The starting design is a nanobody that lays its CDR3 along the N-terminal strand of a bacterial HTH OST-type domain-containing protein, with CDR1 reaching a neighbouring helix.

Target: MRKESIPVDLDIVNDIIKELFNKKDVIRTSDIIRQYCGGFYSNKGISAFRSFNAQFGKLLKRNEEFLGIHEVRAGVSEKDDLDHPTTTSEWEGSVS

Starting nanobody: QVKLQESGGGLVQPGESLTLSCAVSVRGISIDDMGWYRQAPGKQREMVASIDNGGNTEYLDSVKGRFTVSRDNTKNTVKLQMNSLKPEDTAIYYCNAATIRGAVFNDYWGQGTQVTVSS

Here is the predicted structure of the unmutated complex.
């Protein structure tokens, strides 16, 4: 049996969110992933990125209070960094 | 600790069906997502089907309408009903269980079960 663990540093995520809100009133999960990971890639052709992107979105949702955000739209169409179509969520600040 | 045990793999003819089952043994931990991944020789591992603790499912495009994932949260069991099997479905199928504890993602993997669809 194998176990794989991916810790996410919520203080870094919080700093990224603050920087993004300096430029925009609405930010996307994909924007946060790009800064945290150095790129955003859909699950088409790479299953590991599909799992990570979905889990990252769930982490944001479970930590909305700490991060000071709330989800305002789901299923927003966009393209990943290889021009593959995908979806993301959009967030607004709850405390600025 | 988390233990996963797959069963139900085997050799079948095209068009036949198989049911994969996975028993997930955990103590004191809630499982957020369960699912099935597969890996064919020379290819990357891919998600086949996933199901969260609320029953929401997601499928690989090529298996939609043929495969059905289901979950028993009381027994922590996940099953994959595979209908209309094709040679392209030949792979080792892995059970997956995922937890999110605080800010840590944990993925647990079984050893895999072989599914072979003969020509």
């Amino acid at each position: 049996m194998r176990k794989e663990s991916i810790p996410v540093d919520l203080d870094i995520v919080n700093d990224i969110i603050k920087e993004l809100f300096n430029k925009k009133d609405v930010i996307r999960t994909s924007d946060i992933i790009r800064q945290y990971c150095g790129g955003f890639y859909s699950n088409k052709g790479i299953s590991a990125f599909r799992s990570f992107n979905a889990q990252f979105g769930k982490l944001l949702k479970r930590n909305e209070e700490f991060l000071g955000i709330h989800e305002v739209r789901a299923g927003v169409s966009e393209k990943d960094d290889l021009d593959h179509p995908t979806t993301t969520s959009e967030w607004e600040g709850s405390v600025s | 600790q988390v233990k996963l045990q797959e069963s139900g793999g085997g050799l079948v003819q095209p068009g036949e069906s198989l049911t994969l089952s996975c028993a997930v043994s955990v103590r004191g931990i809630s499982i957020d997502d369960m699912g099935w991944y597969r890996q064919a020789p020379g290819k990357q591992r891919e998600m086949v089907a996933s199901i969260d603790n609320g029953g929401n499912t997601e499928y690989l495009d090529s298996v939609k309408g043929r495969f059905t994932v289901s979950r028993d949260n009381t027994k922590n069991t996940v099953k994959l009903q595979m209908n209309s099997l094709k040679p392209e479905d030949t792979a080792i199928y892995y059970c997956n269980a995922a937890t999110i504890r605080g800010a840590v993602f944990n993925d647990y993997w079984g050893q895999g079960t072989q599914v072979t669809v003969s020509s």

Residues are numbered sequentially along each chain, not by an antibody scheme. All structures and binding effects here come from computed models of the complex, not from measurements.

Binder residues Ala103, Phe105, Asp107 and Trp109 form backbone hydrogen bonds with target Val8, Ile6, Glu4 and Arg2, respectively, as in a β-sheet. On the target's helix, Lys58 and Arg62 form salt bridges with the binder's Asp33 and Asp32. Each mutant alters the binder and is compared with the baseline, the best design so far.

The first mutant combines Asp33Ala, Asn53Asp and Val104Thr, and the modelled interaction gets much stronger. In CDR1, Ala33 gives up the bonds to target Gln55 and Lys58, but the binder's Asp32 and new CDR2 Asp53 both pair with that lysine. Thr104, like valine, rests against target Pro7. Better placement of negative charge may explain the gain, though no mutation is isolated. This becomes the baseline.

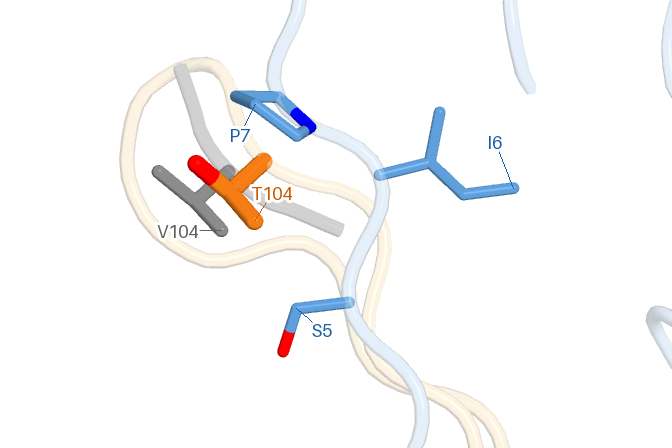
Val104Thr beside target Ser5, Ile6 and Pro7, with the old side chain gray, the new one orange and target residues blue. Only one of the repeated predictions is pictured each time, with dashes for its possible hydrogen bonds; a bond that most other predictions lack is treated as absent in the text.

With Gly35Thr and Phe105His, the nanobody is expected to be a far weaker binder, and no reliable pose emerges. CDR1's Gly35 has no steady target contact, whereas Phe105 sits among target Ile6, Val8, Phe52, Gln55, Phe56 and Leu59. A polar histidine probably suits this largely hydrophobic pocket poorly.

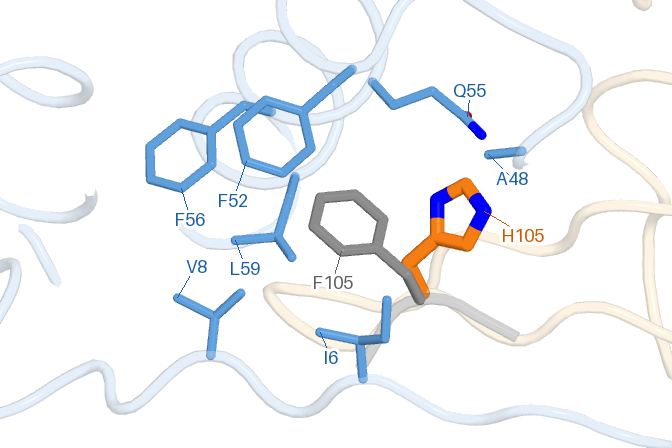
Phe105His, laid onto the baseline pose, among target Ile6, Phe52, Phe56 and Leu59.

Gly35Gln with Ala103Val makes the modelled interaction much weaker, leaving the binding geometry uncertain. Ala103 bonds to the backbone of target Val8 and touches Leu10. Branched valine could crowd that spot, or glutamine could disturb the nanobody where glycine had no side chain to accommodate.

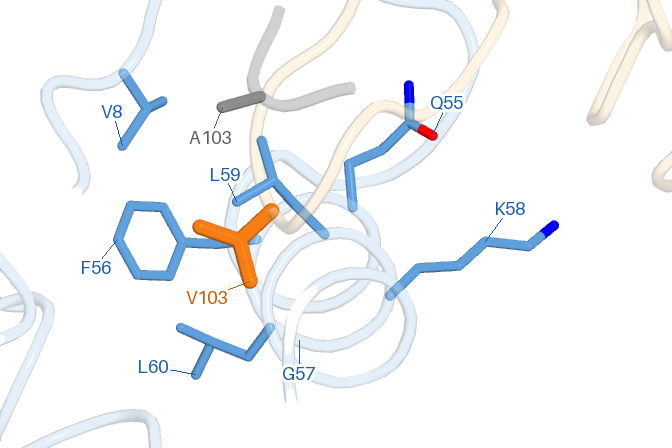
Ala103Val, overlaid on the baseline pose, near target Val8 and Leu59.

Next come Ala33Leu and Phe105Ile, expected to give a far weaker binder. The model finds no convincing placement. Ala33 has no lasting contact to lose, so suspicion falls on position 105: isoleucine is hydrophobic but may not fill the pocket as a flat ring does.

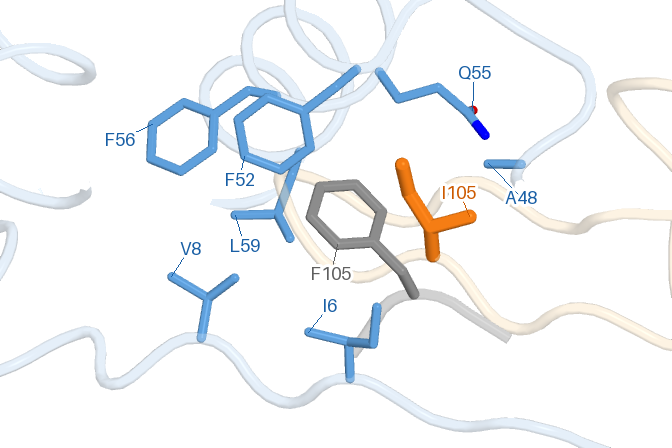
Phe105Ile, superimposed on the baseline pose, with target Ile6, Phe52, Phe56 and Leu59.

Under Glu58Asp and Asp107Asn, the modelled interaction gets weaker. In CDR2, Asp58 gains a salt bridge to target Arg50 that glutamate did not make, while Asn107 keeps the backbone bond to target Glu4. These contacts do not explain the decline.

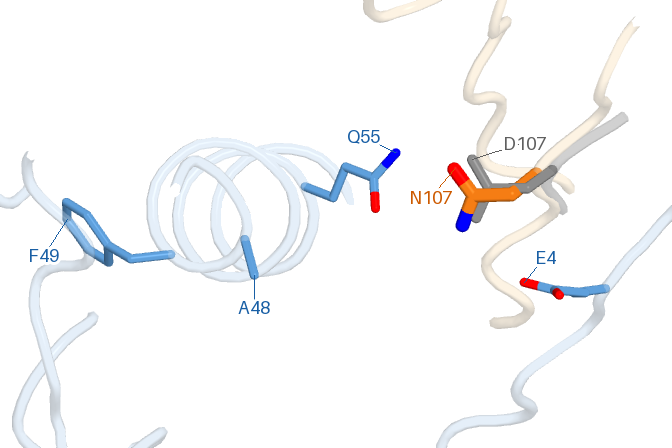
Asp107Asn near target Glu4, Ala48, Phe49 and Gln55.

The mutant carrying Gly35Pro and Ala103Phe is expected to bind far more weakly and has no trustworthy pose. Proline restricts the backbone and removes its amide hydrogen, while phenylalanine puts a large ring where a methyl group met target Leu10. Either could be responsible.

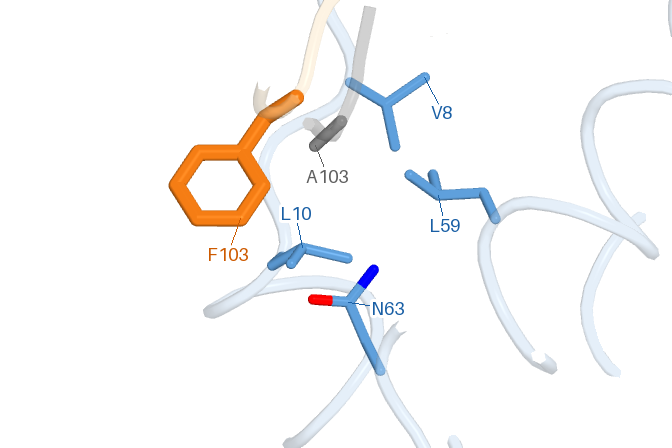
Ala103Phe with target Val8, Leu10, Leu59 and Asn63.

Thr104Val and Asn106Asp leave the modelled interaction about the same. Valine still touches target Pro7, and Asp106 keeps the hydrogen bond to target Ser5 while adding a salt bridge to Lys3. Elsewhere, binder Tyr37 bonds to target Ser51, but binder Asp32 loses its salt bridge to target Lys58. Gains and losses may cancel, and the baseline stays.

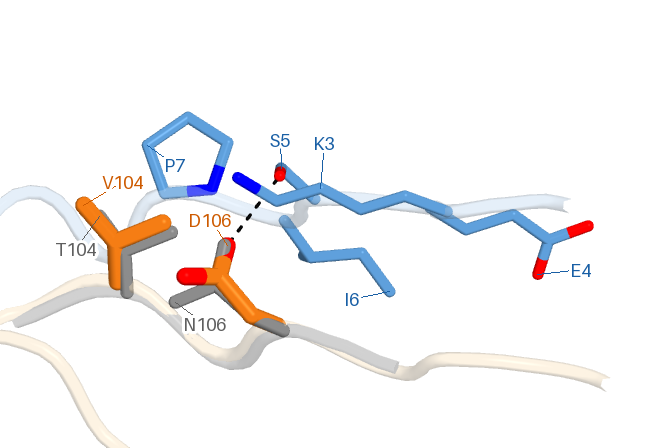
Asn106Asp and Thr104Val along the target strand from Lys3 to Pro7.

When Met34Trp, Asp107Val and Tyr108Glu are combined, the modelled interaction gets much weaker, without a dependable pose. In the baseline, Asp107 pairs with the backbone of target Glu4, and Tyr108 lies against target Met1 and Lys3. Losing that ring may matter, as may forcing tryptophan into CDR1 position 34, which has no steady target contact.

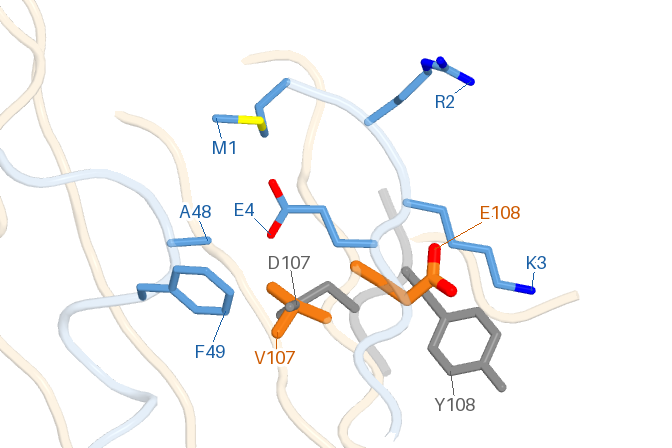
Asp107Val and Tyr108Glu near target Met1, Arg2, Lys3 and Glu4.

Ile100Val plus Asp107Arg is expected to make a far weaker binder. The shorter Val100 keeps target Gln55, Leu59 and Arg62 but loses Lys58, and binder Tyr108 loses target Met1. Arg107 retains its backbone bond and adds a hydrogen bond to target Ser51. Positive charge may be unwelcome against this basic surface, though the contacts hardly account for so large a drop.

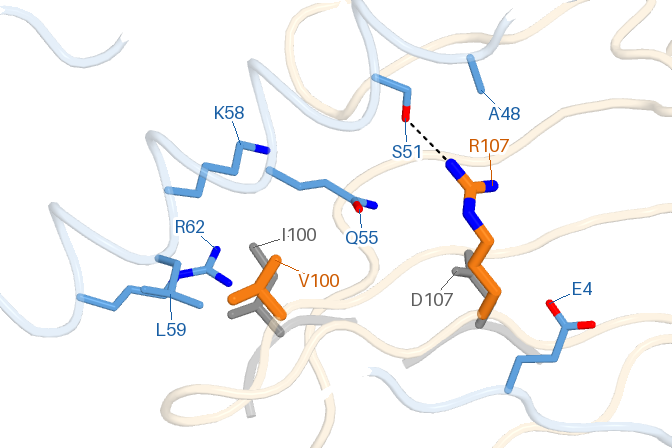
Ile100Val and Asp107Arg with target Glu4, Ser51, Gln55, Lys58, Leu59 and Arg62.

Glu58Asp returns, now with Arg101Glu, and the modelled interaction gets stronger. Binder Asp58 again pairs with target Arg50, and binder Thr99 gains a backbone bond to target Gln55. Neither residue at CDR3 position 101 makes steady contact, so any benefit there may be longer-range electrostatics. The result also points to Asp107Asn as the liability in the earlier Glu58Asp mutant. Both mutations enter the baseline.

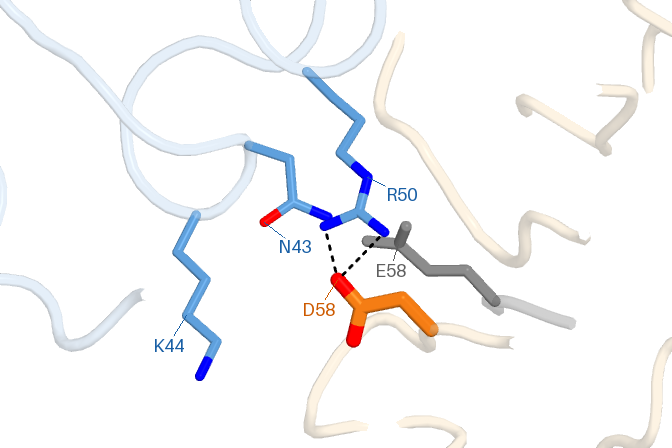
Glu58Asp beside target Asn43, Lys44 and Arg50.

Ser50Leu, Ile100Met and Phe105Ala together give what is expected to be a far weaker binder, which the model cannot place with confidence. Leucine cannot make the side-chain hydrogen bond from CDR2's Ser50 to target Arg50, and methionine changes the shape facing the helix. Alanine would leave the Phe105 pocket nearly empty, probably the greatest cost.

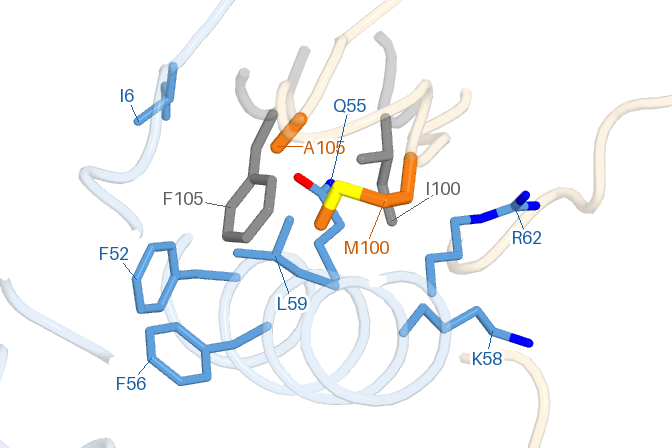
Phe105Ala and Ile100Met with target Ile6, Phe52, Phe56, Leu59 and Arg62.

With Ile100Leu and Tyr108Phe, the modelled interaction gets weaker. Leu100 trades target Gln55 for Leu59, and binder Asp32 loses a backbone bond to target Lys58. Phe108 keeps target Lys3 and adds Met1. Even conservative swaps may spoil the fit along the helix, although the missing tyrosine hydroxyl could also contribute.

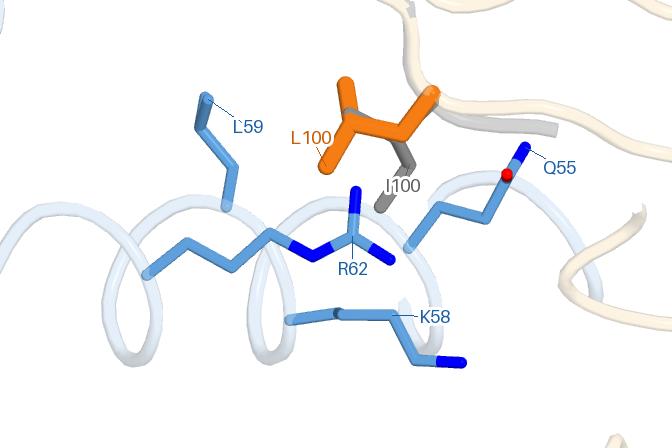
Ile100Leu against target Gln55, Lys58, Leu59 and Arg62.

The reversions Asp58Glu and Thr104Val leave the modelled interaction essentially unchanged. Binder Glu58 loses the salt bridge to target Arg50, and Val104 still meets target Pro7. That bridge therefore seems to add little, suggesting that Arg101Glu mattered more than its partner mutation. The baseline is retained.

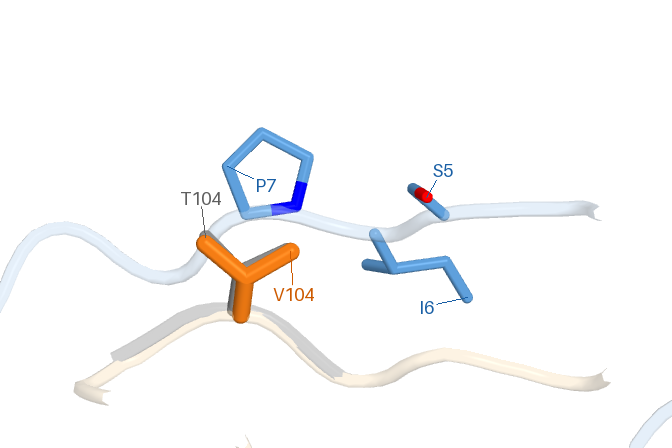
Thr104Val next to target Ser5, Ile6 and Pro7.

A mutant with Asp32Tyr, Ile100Ser and Thr104Asn is expected to be a much weaker binder, and its pose is unresolved. Tyrosine removes the charge that paired with target Lys58 and Arg62, serine offers the helix little surface, and asparagine lacks the β-branched shape that met target Pro7. Their effects cannot be separated.

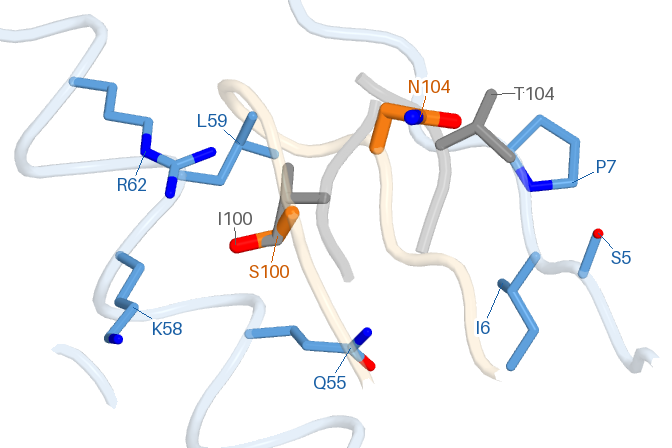
Thr104Asn and Ile100Ser, laid onto the baseline pose, near target Pro7, Gln55, Lys58 and Arg62.

After Thr57Ile and Ile100Gln, the modelled interaction gets stronger. CDR2 position 57 makes no steady contact either way. Gln100 lies along target Gln55, Lys58 and Leu59 and hydrogen-bonds to Arg62 and the Gln55 backbone. Binder Asp32 exchanges its bonds to target Lys58 for one to Gln55. Glutamine's long stem and polar tip plausibly suit this mixed surface, and both mutations are carried forward.

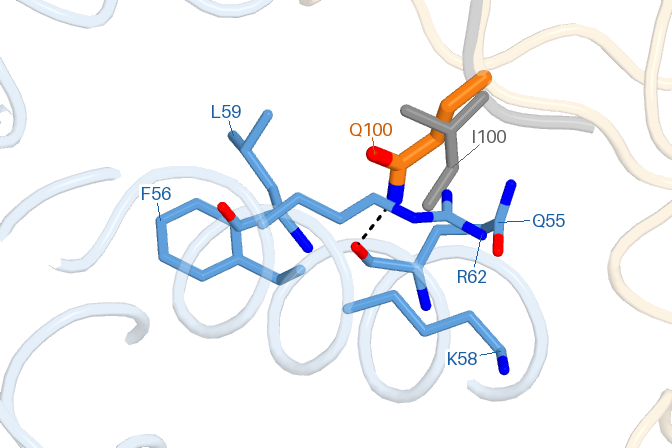
Ile100Gln against target Gln55, Phe56, Lys58, Leu59 and Arg62.

Phe105Glu with Asn106Asp makes the modelled interaction far weaker, and no credible pose remains. Asp106 was tolerated earlier beside target Lys3, so Glu105 is the likely cause: burying a charge in the hydrophobic pocket is costly.

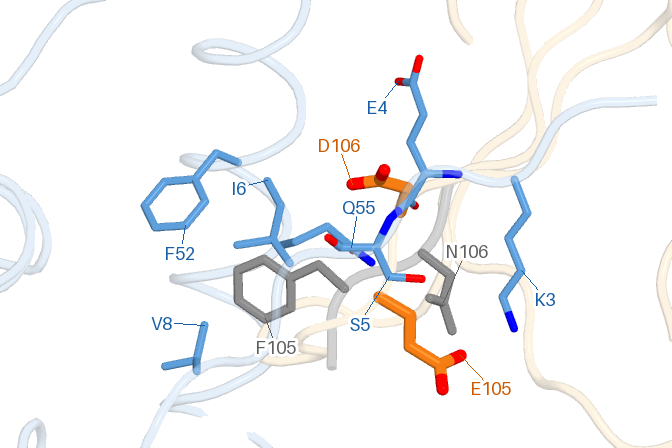
Phe105Glu and Asn106Asp, overlaid on the baseline pose, near target Lys3, Ser5, Ile6 and Phe52.

Asn106Lys and Asp107Asn are expected to yield a weaker binder. Lys106 still touches target Ser5 but loses the hydrogen bond, along with the contact to target Lys3, perhaps through charge repulsion. Asn107 keeps its backbone pairing but drops the bond that aspartate makes to target Ser51 in this baseline. Binder Trp109 also loses target Glu4.

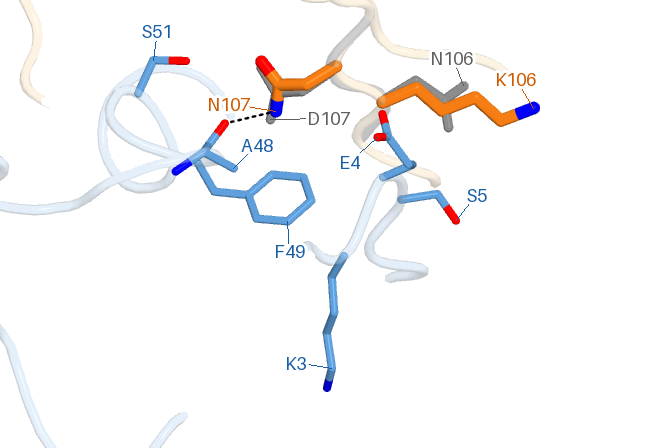
Asp107Asn and Asn106Lys with target Lys3, Glu4, Ser5 and Ser51.

With Ser50Asp, Ala103Trp and Asn106Thr, the modelled interaction gets much weaker. Binder Asp50 makes no steady contact where serine grazed target Arg50, while Trp103 and Thr106 retain their predecessors' contacts. Binder Asp107 loses its bond to target Ser51, and binder Asp32 sits less closely against target Gln55. These modest changes leave the size of the drop unexplained.

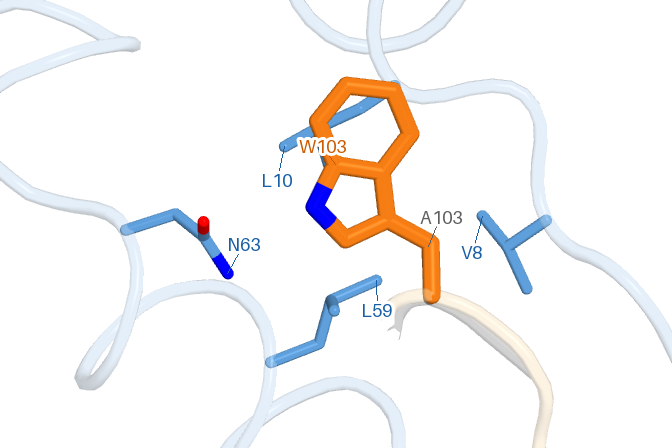
Ala103Trp with target Val8, Leu10, Leu59 and Asn63.

The best design overall carries Asp33Ala, Asn53Asp, Thr57Ile, Glu58Asp, Ile100Gln, Arg101Glu and Val104Thr. Its interface is predicted with confidence, and it is expected to be a far stronger binder than the start.

Final nanobody: QVKLQESGGGLVQPGESLTLSCAVSVRGISIDAMGWYRQAPGKQREMVASIDDGGNIDYLDSVKGRFTVSRDNTKNTVKLQMNSLKPEDTAIYYCNAATQEGATFNDYWGQGTQVTVSS

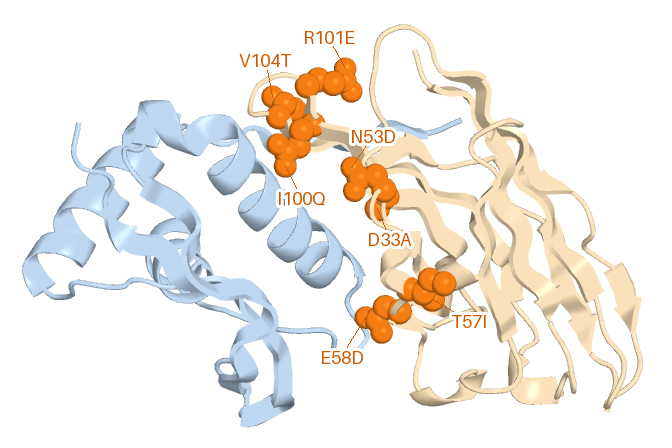
The final complex, with the target pale blue, the binder pale orange and side chains that differ from the start as orange spheres.

Against this target, the predictions favor a binder whose residues 103, 105, 107 and 109 pair with the N-terminal strand, with Phe105 filling the pocket formed by target Val8, Phe52, Phe56 and Leu59. In the binder, they favor small alanine at 103, threonine or valine at 104, asparagine or aspartate at 106, aspartate at 107, and keeping Tyr108 and Trp109. Facing the target's basic helix, they favor acidic residues at binder positions 32 and 53, glutamate at 101, and a long polar glutamine at 100. Either acid serves at binder position 58.

The predictions argue against replacing Phe105 or Gly35, enlarging Ala103, shortening residue 100, or putting positive charge at 106 or 107. These warnings all come from combined mutations, and the one about Phe105 has the clearest structural support.